# Nanobody substitutions against a DUF3052 domain-containing protein

The target was a DUF3052 domain-containing protein from a Saprospiraceae bacterium.

Target sequence: MQPKSTPLAKKLGFKADLRICCLNQPVDYLTYFDEMPEGILWCTRPEPDLDIIHYFVTKKDKLAEDLPWLRTLIVANGVIWVSWPKKSSGWTSDVTEDVIRDLAIFHRLVDVKVASVNAVWSGLKLVIPLKYR

Starting nanobody, numbered sequentially along the chain: EVQLQASGGGFVQPGGSLRLSCAASGSTSIPPNVGWFRQAPGKEREFVSAIVYNGGERSYYADSVKGRFTISRDNSKNTVYLQMNSLRAEDTATYYCAPLKPGALVSEYPYWGQGTQVTVSS

Here is the predicted structure of the unmutated complex.
């Protein structure tokens, strides 16, 4: 029996009492989680003072438009997870890790971790650099 | 992709129950992965519940409905049900069922169907 990998919720930093908003998520998003912490404060629409945003995108011009706005929604120690399709998924996208990183730096965000969300989606963790907090 | 039709909505008092049905048209089989969503006037469409098959059947619920709603499948009737108990005013919405196409984004999802209205009011 192979050891279990880190649960997705733990990879993303989901835990009780956090204000979390998912944007443009897949219709099957919850099925990606074997376990989901109880007590998360889910926001059904974007609003300020979020601890975590999980943002899904397939077009780099949409990412460029949204990213500075998303930065305004998170708390200073908050997180933006940007998810884009893996090349192996067969989905067409012009979003890559390098595209996300370059746009993030331009808007005073920094990437700190890459993770696999599932067979279709990768995620890049963005935070506000300490010097801007 | 197959379009699913939700039915069984209606008017109910708080604390009451309704059972919604989700069916595919004609001889088309209902897909193994089906979700329920709802949208109240002026609000975004939100996830309610899902039933999926991946080596076994598994059910998922939004926190707001856990313990009150139960999703189930009856293969002999080619139908997915959402049993809604202990209904509250905040459950008032149009309810939709849809196939859960893997990885398909909500913003680009065309398979919502008509929906069925649930109204919870005293």
């Amino acid at each position: 029996m192979q050891p279990k990998s880190t649960p997705l919720a733990k990879k993303l930093g989901f835990k009780a009492d956090l204000r979390i908003c998912c944007l443009n998520q897949p219709v099957d998003y919850l099925t990606y989680f074997d376990e989901m912490p109880e007590g998360i404060l889910w926001c059904t629409r974007p609003e300020p003072d979020l601890d975590i945003i999980h943002y899904f995108v397939t077009k780099k011009d949409k990412l460029a438009e949204d990213l500075p706005w998303l930065r305004t929604l998170i708390v200073a120690n908050g997180v933006i997870w940007v998810s884009w399709p893996k090349k192996s998924s067969g989905w067409t996208s012009d979003v890559t890790e390098d595209v996300i990183r370059d746009l993030a730096i331009f808007h005073r965000l920094v990437d700190v971790k890459v993770a696999s969300v599932n067979a279709v989606w990768s995620g890049l963790k963005l935070v506000i650099p300490l010097k801007y907090r | 992709e197959v379009q699913l039709q939700a039915s069984g909505g209606g008017f109910v008092q708080p604390g009451g129950s309704l059972r919604l049905s989700c069916a595919a048209s004609g001889s088309t089989s209902i897909p193994p992965n089906v979700g329920w969503f709802r949208q109240a006037p002026g609000k975004e469409r939100e996830f309610v519940s899902a039933i999926v098959y991946n080596g076994g059947e598994r059910s998922y619920y939004a926190d707001s409905v856990k313990g009150r709603f139960t999703i189930s499948r009856d293969n002999s009737k080619n139908t997915v049900y959402l049993q809604m108990n202990s209904l509250r005013a905040e459950d008032t919405a149009t309810y939709y069922c849809a196939p859960l196409k893997p990885g398909a984004l909500v913003s680009e999802y065309p398979y919502w169907g008509q929906g069925t209205q649930v109204t919870v009011s005293s």

All structures and binding effects were computed with a model, not measured.

## The CDR3 loop

Step 1 changed the binder's Leu100 to Arg, Leu105 to Ile and Tyr109 to Phe. This was predicted to diminish binding greatly relative to the parent, the best design so far. In the parent, Leu100 lay against target Val27 and Asp28, Tyr109 against target Val27, and Leu105 against target Asn24, Pro26, Phe56 and Trp121. The variant could not be placed reliably, and no single substitution could be blamed.

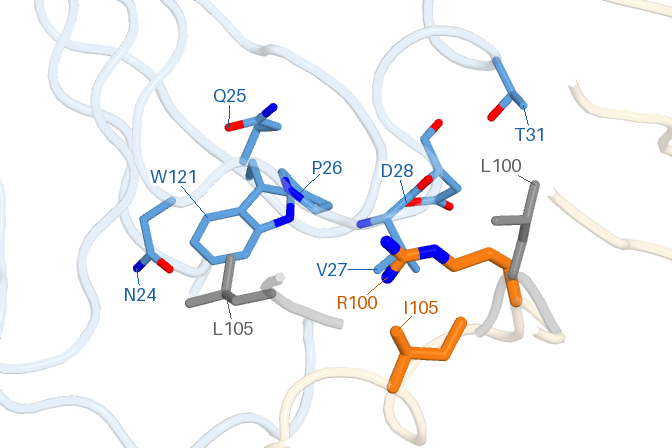
Leu105 to Ile and Leu100 to Arg, overlaid on the parent's pose near target Pro26, Val27 and Trp121, with old side chains gray, new ones orange and target residues blue. Throughout, dashed lines are the polar contacts of just the one model drawn; some don't hold up in repeat predictions, and the text doesn't count them.

Step 2, Gly103 to Val, Leu105 to Tyr and Tyr109 to Ser, was computed to be strongly unfavorable. The backbone of Gly103 had hydrogen-bonded to target Asp28, and a branched side chain may have disturbed that approach. With two packing residues also replaced and no dependable pose, the cause remained open.

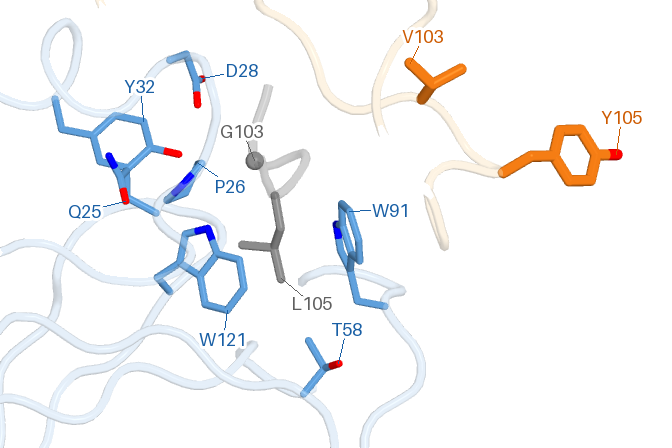
Leu105 to Tyr and Gly103 to Val, overlaid on the parent's pose near target Pro26, Asp28 and Trp121.

In step 3, Leu105 to Gly was predicted to diminish binding. Glycine only grazed target Pro26 and Val27, giving up leucine's packing on the aromatic rings, and binder Leu100 lost its contact with target Val27. The hydrophobic patch apparently needed a side chain to cover it.

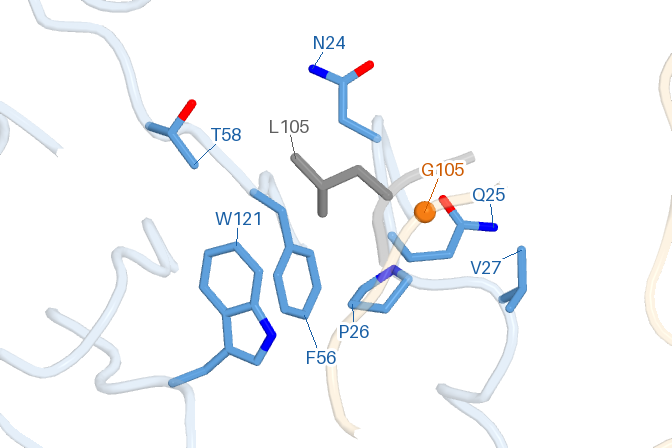
Leu105 to Gly, with target Asn24, Pro26, Phe56 and Trp121.

Step 4 combined Pro99 to Leu, Leu100 to Pro and Pro102 to Ile, and predicted binding fell steeply. Neither original proline had made much contact with the target, but proline restricts the backbone. Moving these constraints while removing Leu100 may have reshaped the loop, and no convincing complex emerged.

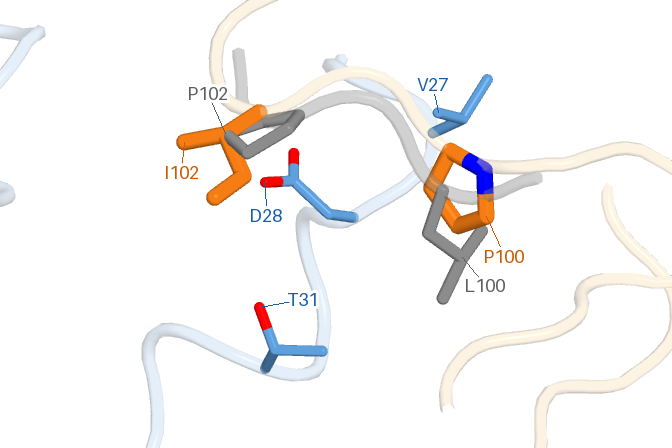
Leu100 to Pro and Pro102 to Ile, with target Val27, Asp28 and Thr31.

Pro102 to Tyr with Tyr109 to Ile, in step 5, was also computed to be highly unfavorable. Pro102 had only brushed target Asp28 and Trp91, while Tyr109 had covered target Val27. The pose became uncertain, perhaps from added bulk at one position or the lost ring at the other.

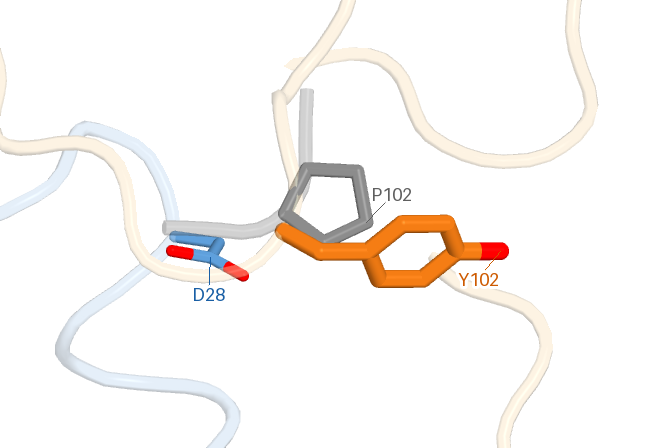
Pro102 to Tyr, overlaid on the parent's pose beside target Asp28.

## CDR2 and the contacts around target Val27

Step 6, Arg58 to Lys in CDR2, left predicted binding essentially unchanged, and the parent was retained. Arginine had formed a salt bridge with target Asp34 and a hydrogen bond to its backbone. Lysine hardly reached that residue, although binder Trp112 gained a contact with target Val27. The salt bridge seemed dispensable, perhaps because such bonds must compete with water.

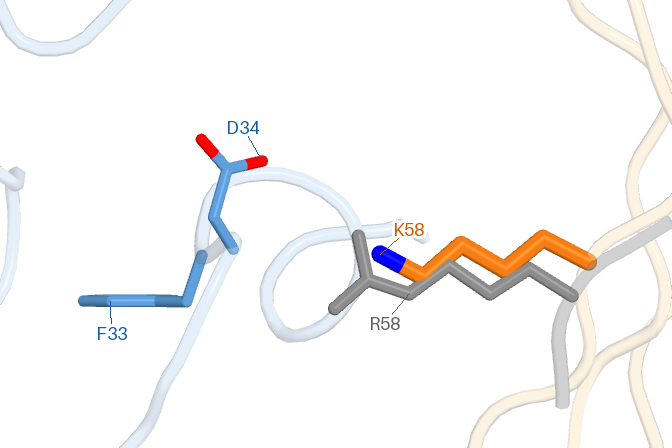
Arg58 to Lys, with target Phe33 and Asp34.

Step 7 changed Leu100 to Tyr, which was predicted to diminish binding sharply. This substitution alone left the complex without a credible pose. Leucine's place against target Val27 and Asp28 probably suited a moderate aliphatic side chain better than a long, rigid ring.

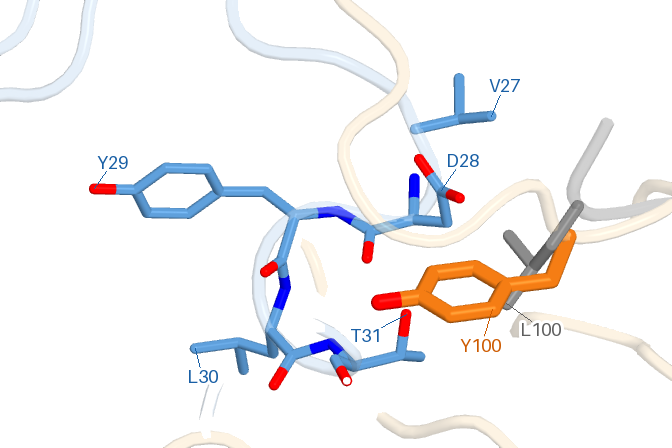
Leu100 to Tyr, overlaid on the parent's pose near target Val27, Asp28 and Thr31.

Val106 to Leu, in step 8, was computed to be favorable, and the variant became the parent. Leucine kept the packing on target Val27 and added a backbone-to-backbone hydrogen bond with target Gln25. Its side chain cannot make that bond, so the benefit probably came from letting the main chain settle against the target.

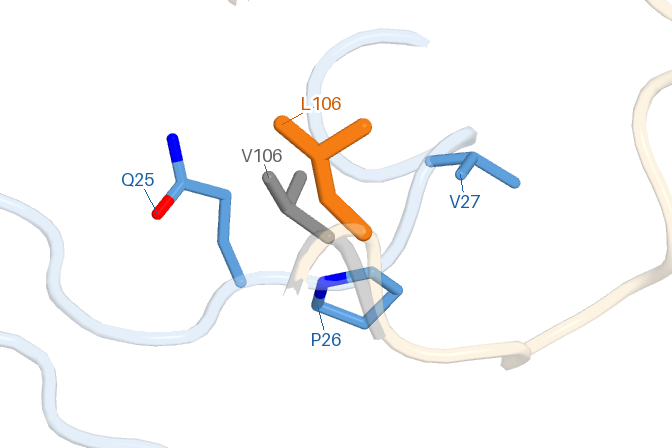
Val106 to Leu, with target Gln25, Pro26 and Val27.

Step 9 introduced Lys101 to Arg, Leu105 to Phe and Leu106 to Gln, together predicted to diminish binding. Arg101 stayed peripheral, and Phe105 reached further, adding target Gln25, Thr58 and Trp91. However, Gln106 lacked the backbone bond to target Gln25, binder Ser107 lost its hydrogen bond to target Asn24, and binder Ala104 left target Trp91. The wider packing apparently did not offset these losses.

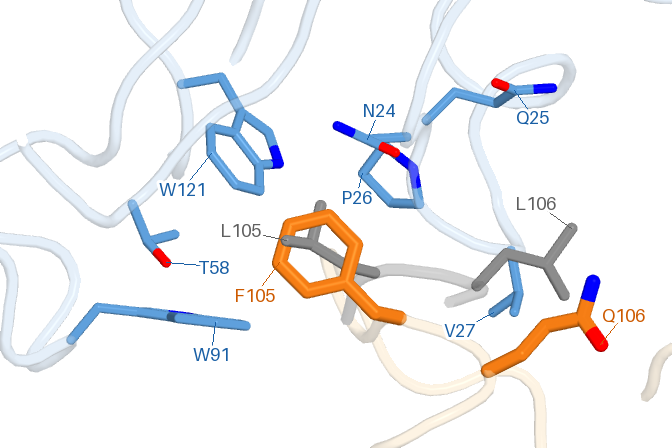
Leu105 to Phe and Leu106 to Gln, with target Gln25, Val27, Trp91 and Trp121.

In step 10, Ser107 to Asp with Tyr109 to Phe was computed to be unfavorable. Phenylalanine still rested on target Val27, but aspartate made no lasting contact where serine had hydrogen-bonded to target Asn24. Binder Ala104 again lost target Trp91. The missing hydrogen bond was a plausible cause, though it was not isolated.

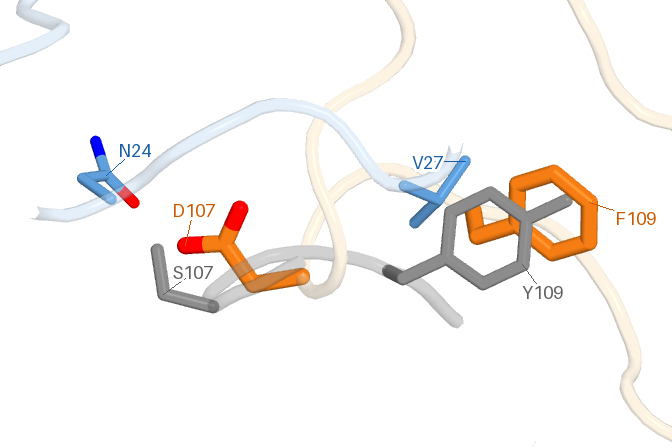
Tyr109 to Phe and Ser107 to Asp, with target Asn24 and Val27.

## The loops facing target Asp28 and Asp34

Step 11 made Lys101 to Thr, Pro102 to Ser and Ala104 to Val. The combination was predicted to boost binding and was carried forward. Unlike proline, serine has a backbone NH, which may explain its new main-chain hydrogen bond with target Asp28. Thr101 made little contact, and Val104 kept the backbone bond to target Val27 but not the packing on target Trp91.

The wider interface shifted too. Binder Asn33 met target Thr31, and binder Glu46 hydrogen-bonded to target Thr44. Meanwhile, the binder lost the Arg58 salt bridge and the packing of Phe37 on target Val27 and Tyr60 on target Thr31. The gain could not be assigned to one substitution.

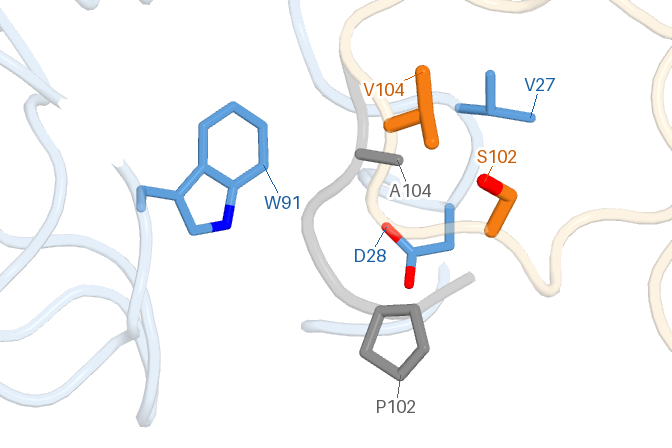
Ala104 to Val and Pro102 to Ser, with target Val27, Asp28 and Trp91.

Step 12, Asn54 to Ile with Ser102 to Gly, was computed to be favorable and gave the next parent. Asn54 had hydrogen-bonded to target Asp34 and the backbone of target Phe33, whereas isoleucine packed on target Thr31 and Asp34. Gly102 bonded to target Asp28 through its backbone. Binder Gly103 and Leu100 regained their contacts with that aspartate, as did binder Phe37 with target Val27. Nonpolar packing, a more flexible loop or both may have helped.

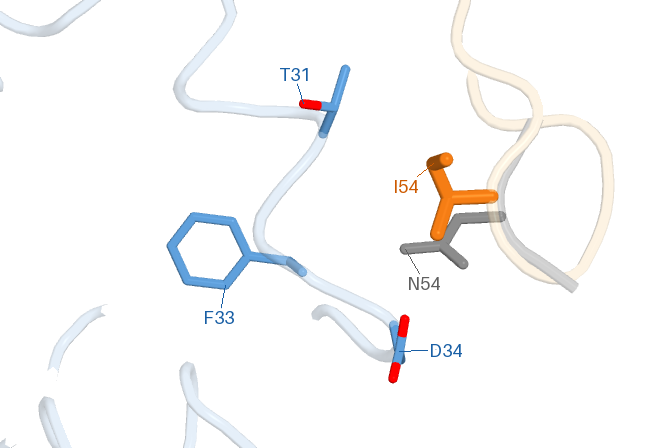
Asn54 to Ile, with target Thr31, Phe33 and Asp34.

With Arg58 to His, Gly103 to His and Ser107 to Leu in step 13, predicted binding dropped greatly. All three original residues had made hydrogen bonds: Arg58 to the backbone of target Phe33 and Asp34, Gly103 to target Asp28, and Ser107 to target Asn24. No reliable pose remained to show which change mattered most.

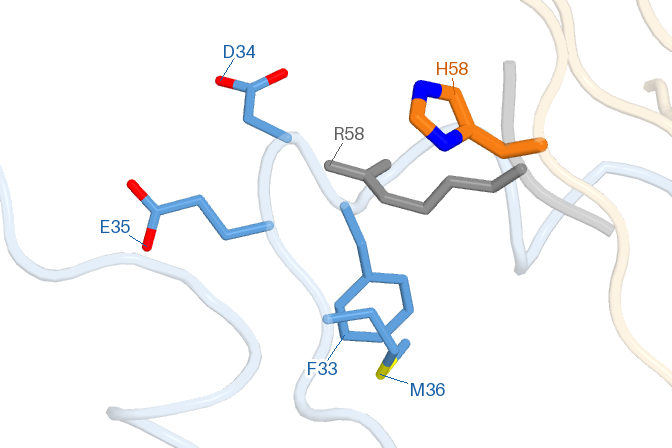
Arg58 to His, overlaid on the parent's pose near target Phe33, Asp34 and Glu35.

Step 14 changed only Gly103 to Lys and was computed to be strongly unfavorable. Although lysine could in principle pair with target Asp28, the model found no convincing complex. Glycine's backbone bond to that residue probably required either close approach or a conformation that side chains disfavor.

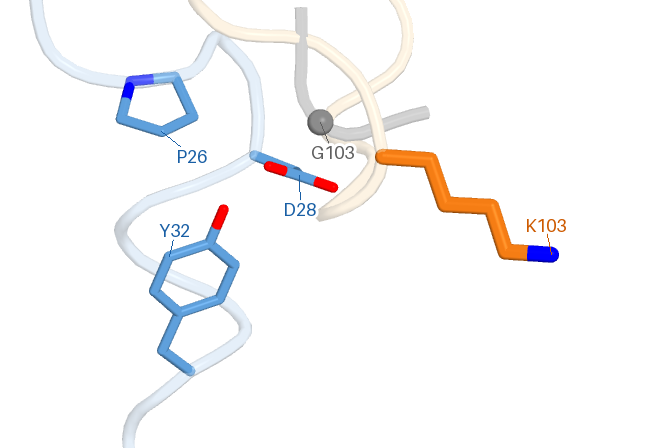
Gly103 to Lys, overlaid on the parent's pose near target Pro26, Asp28 and Tyr32.

Leu105 to Gln, in step 15, was predicted to diminish binding severely. Leucine had nestled among target Asn24, Pro26, Phe56, Trp91 and Trp121, and the variant's placement was uncertain. Glutamine is similar in size, so the likely problem was burying a polar amide in largely hydrophobic surroundings.

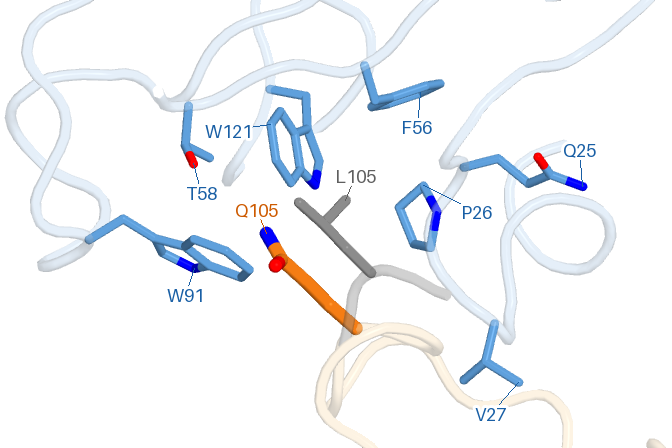
Leu105 to Gln, overlaid on the parent's pose near target Pro26, Phe56, Trp91 and Trp121.

## The surface around target Thr31

In step 16, Asn33 to Thr in CDR1 was computed to be highly unfavorable. Both residues packed on target Thr31, but binder Ile54 lost contact with target Asp34, and binder Tyr60 with target Trp42. These modest changes did not fully explain so large an effect.

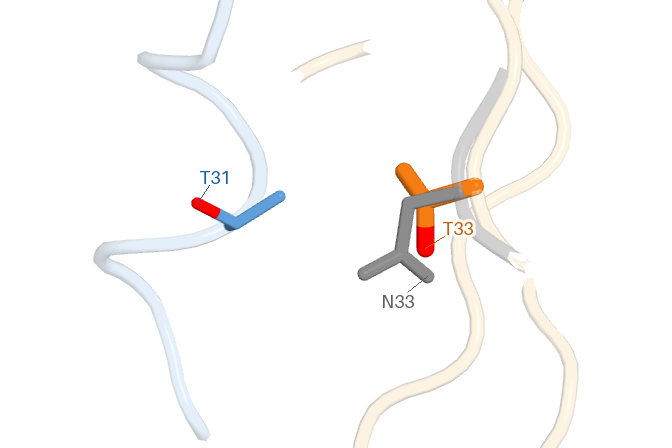
Asn33 to Thr, with target Thr31.

Step 17 combined Ala50 to Met, Ile54 to Arg and Gly103 to Arg, and was predicted to diminish binding greatly. Ala50 had only skimmed target Leu30, Ile54 had packed on target Thr31 and Asp34, and Gly103 had bonded to target Asp28. No dependable pose was found. Replacing Gly103 might have sufficed, as in step 14.

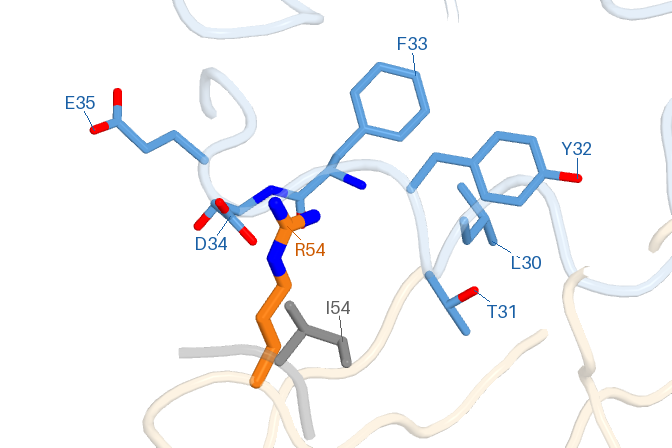
Ile54 to Arg, overlaid on the parent's pose near target Thr31, Phe33 and Asp34.

## The whole interface

The best design came from step 12 and carried Asn54 to Ile, Lys101 to Thr, Pro102 to Gly, Ala104 to Val and Val106 to Leu. It was predicted to bind far better than the starting nanobody, with a confidently modelled interface.

Final sequence: EVQLQASGGGFVQPGGSLRLSCAASGSTSIPPNVGWFRQAPGKEREFVSAIVYIGGERSYYADSVKGRFTISRDNSKNTVYLQMNSLRAEDTATYYCAPLTGGVLLSEYPYWGQGTQVTVSS

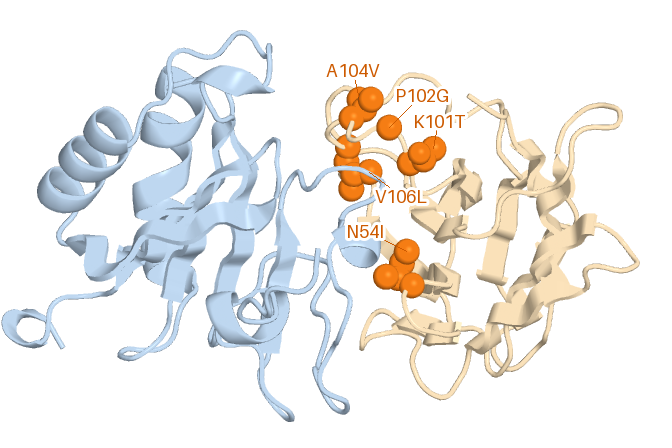
The whole final complex, with the target pale blue, the binder pale orange and side chains that differ from the start as orange spheres.

The predictions favored a CDR3 that followed target residues 24 to 28 closely. Binder Leu105 covered the target's aromatic patch, while Leu100, Leu106 and Tyr109 surrounded target Val27. The backbones of binder Gly102, Gly103, Val104 and Leu106 supplied hydrogen bonds, and the small, polar Ser107 engaged target Asn24.

Outside CDR3, the favored design placed binder Asn33 and the nonpolar Ile54 on target Thr31. Framework Phe47 and Tyr60 packed on target Leu30, and Glu46 paired with target Arg45, although these positions were never varied. The original Arg58 salt bridge appeared optional.

The predictions argued against glycine or glutamine at binder position 105, tyrosine at 100, threonine at 33 and every side chain tried at 103. Overall, they favored aliphatic packing and a loop whose backbone could reach the target's hydrogen-bonding groups.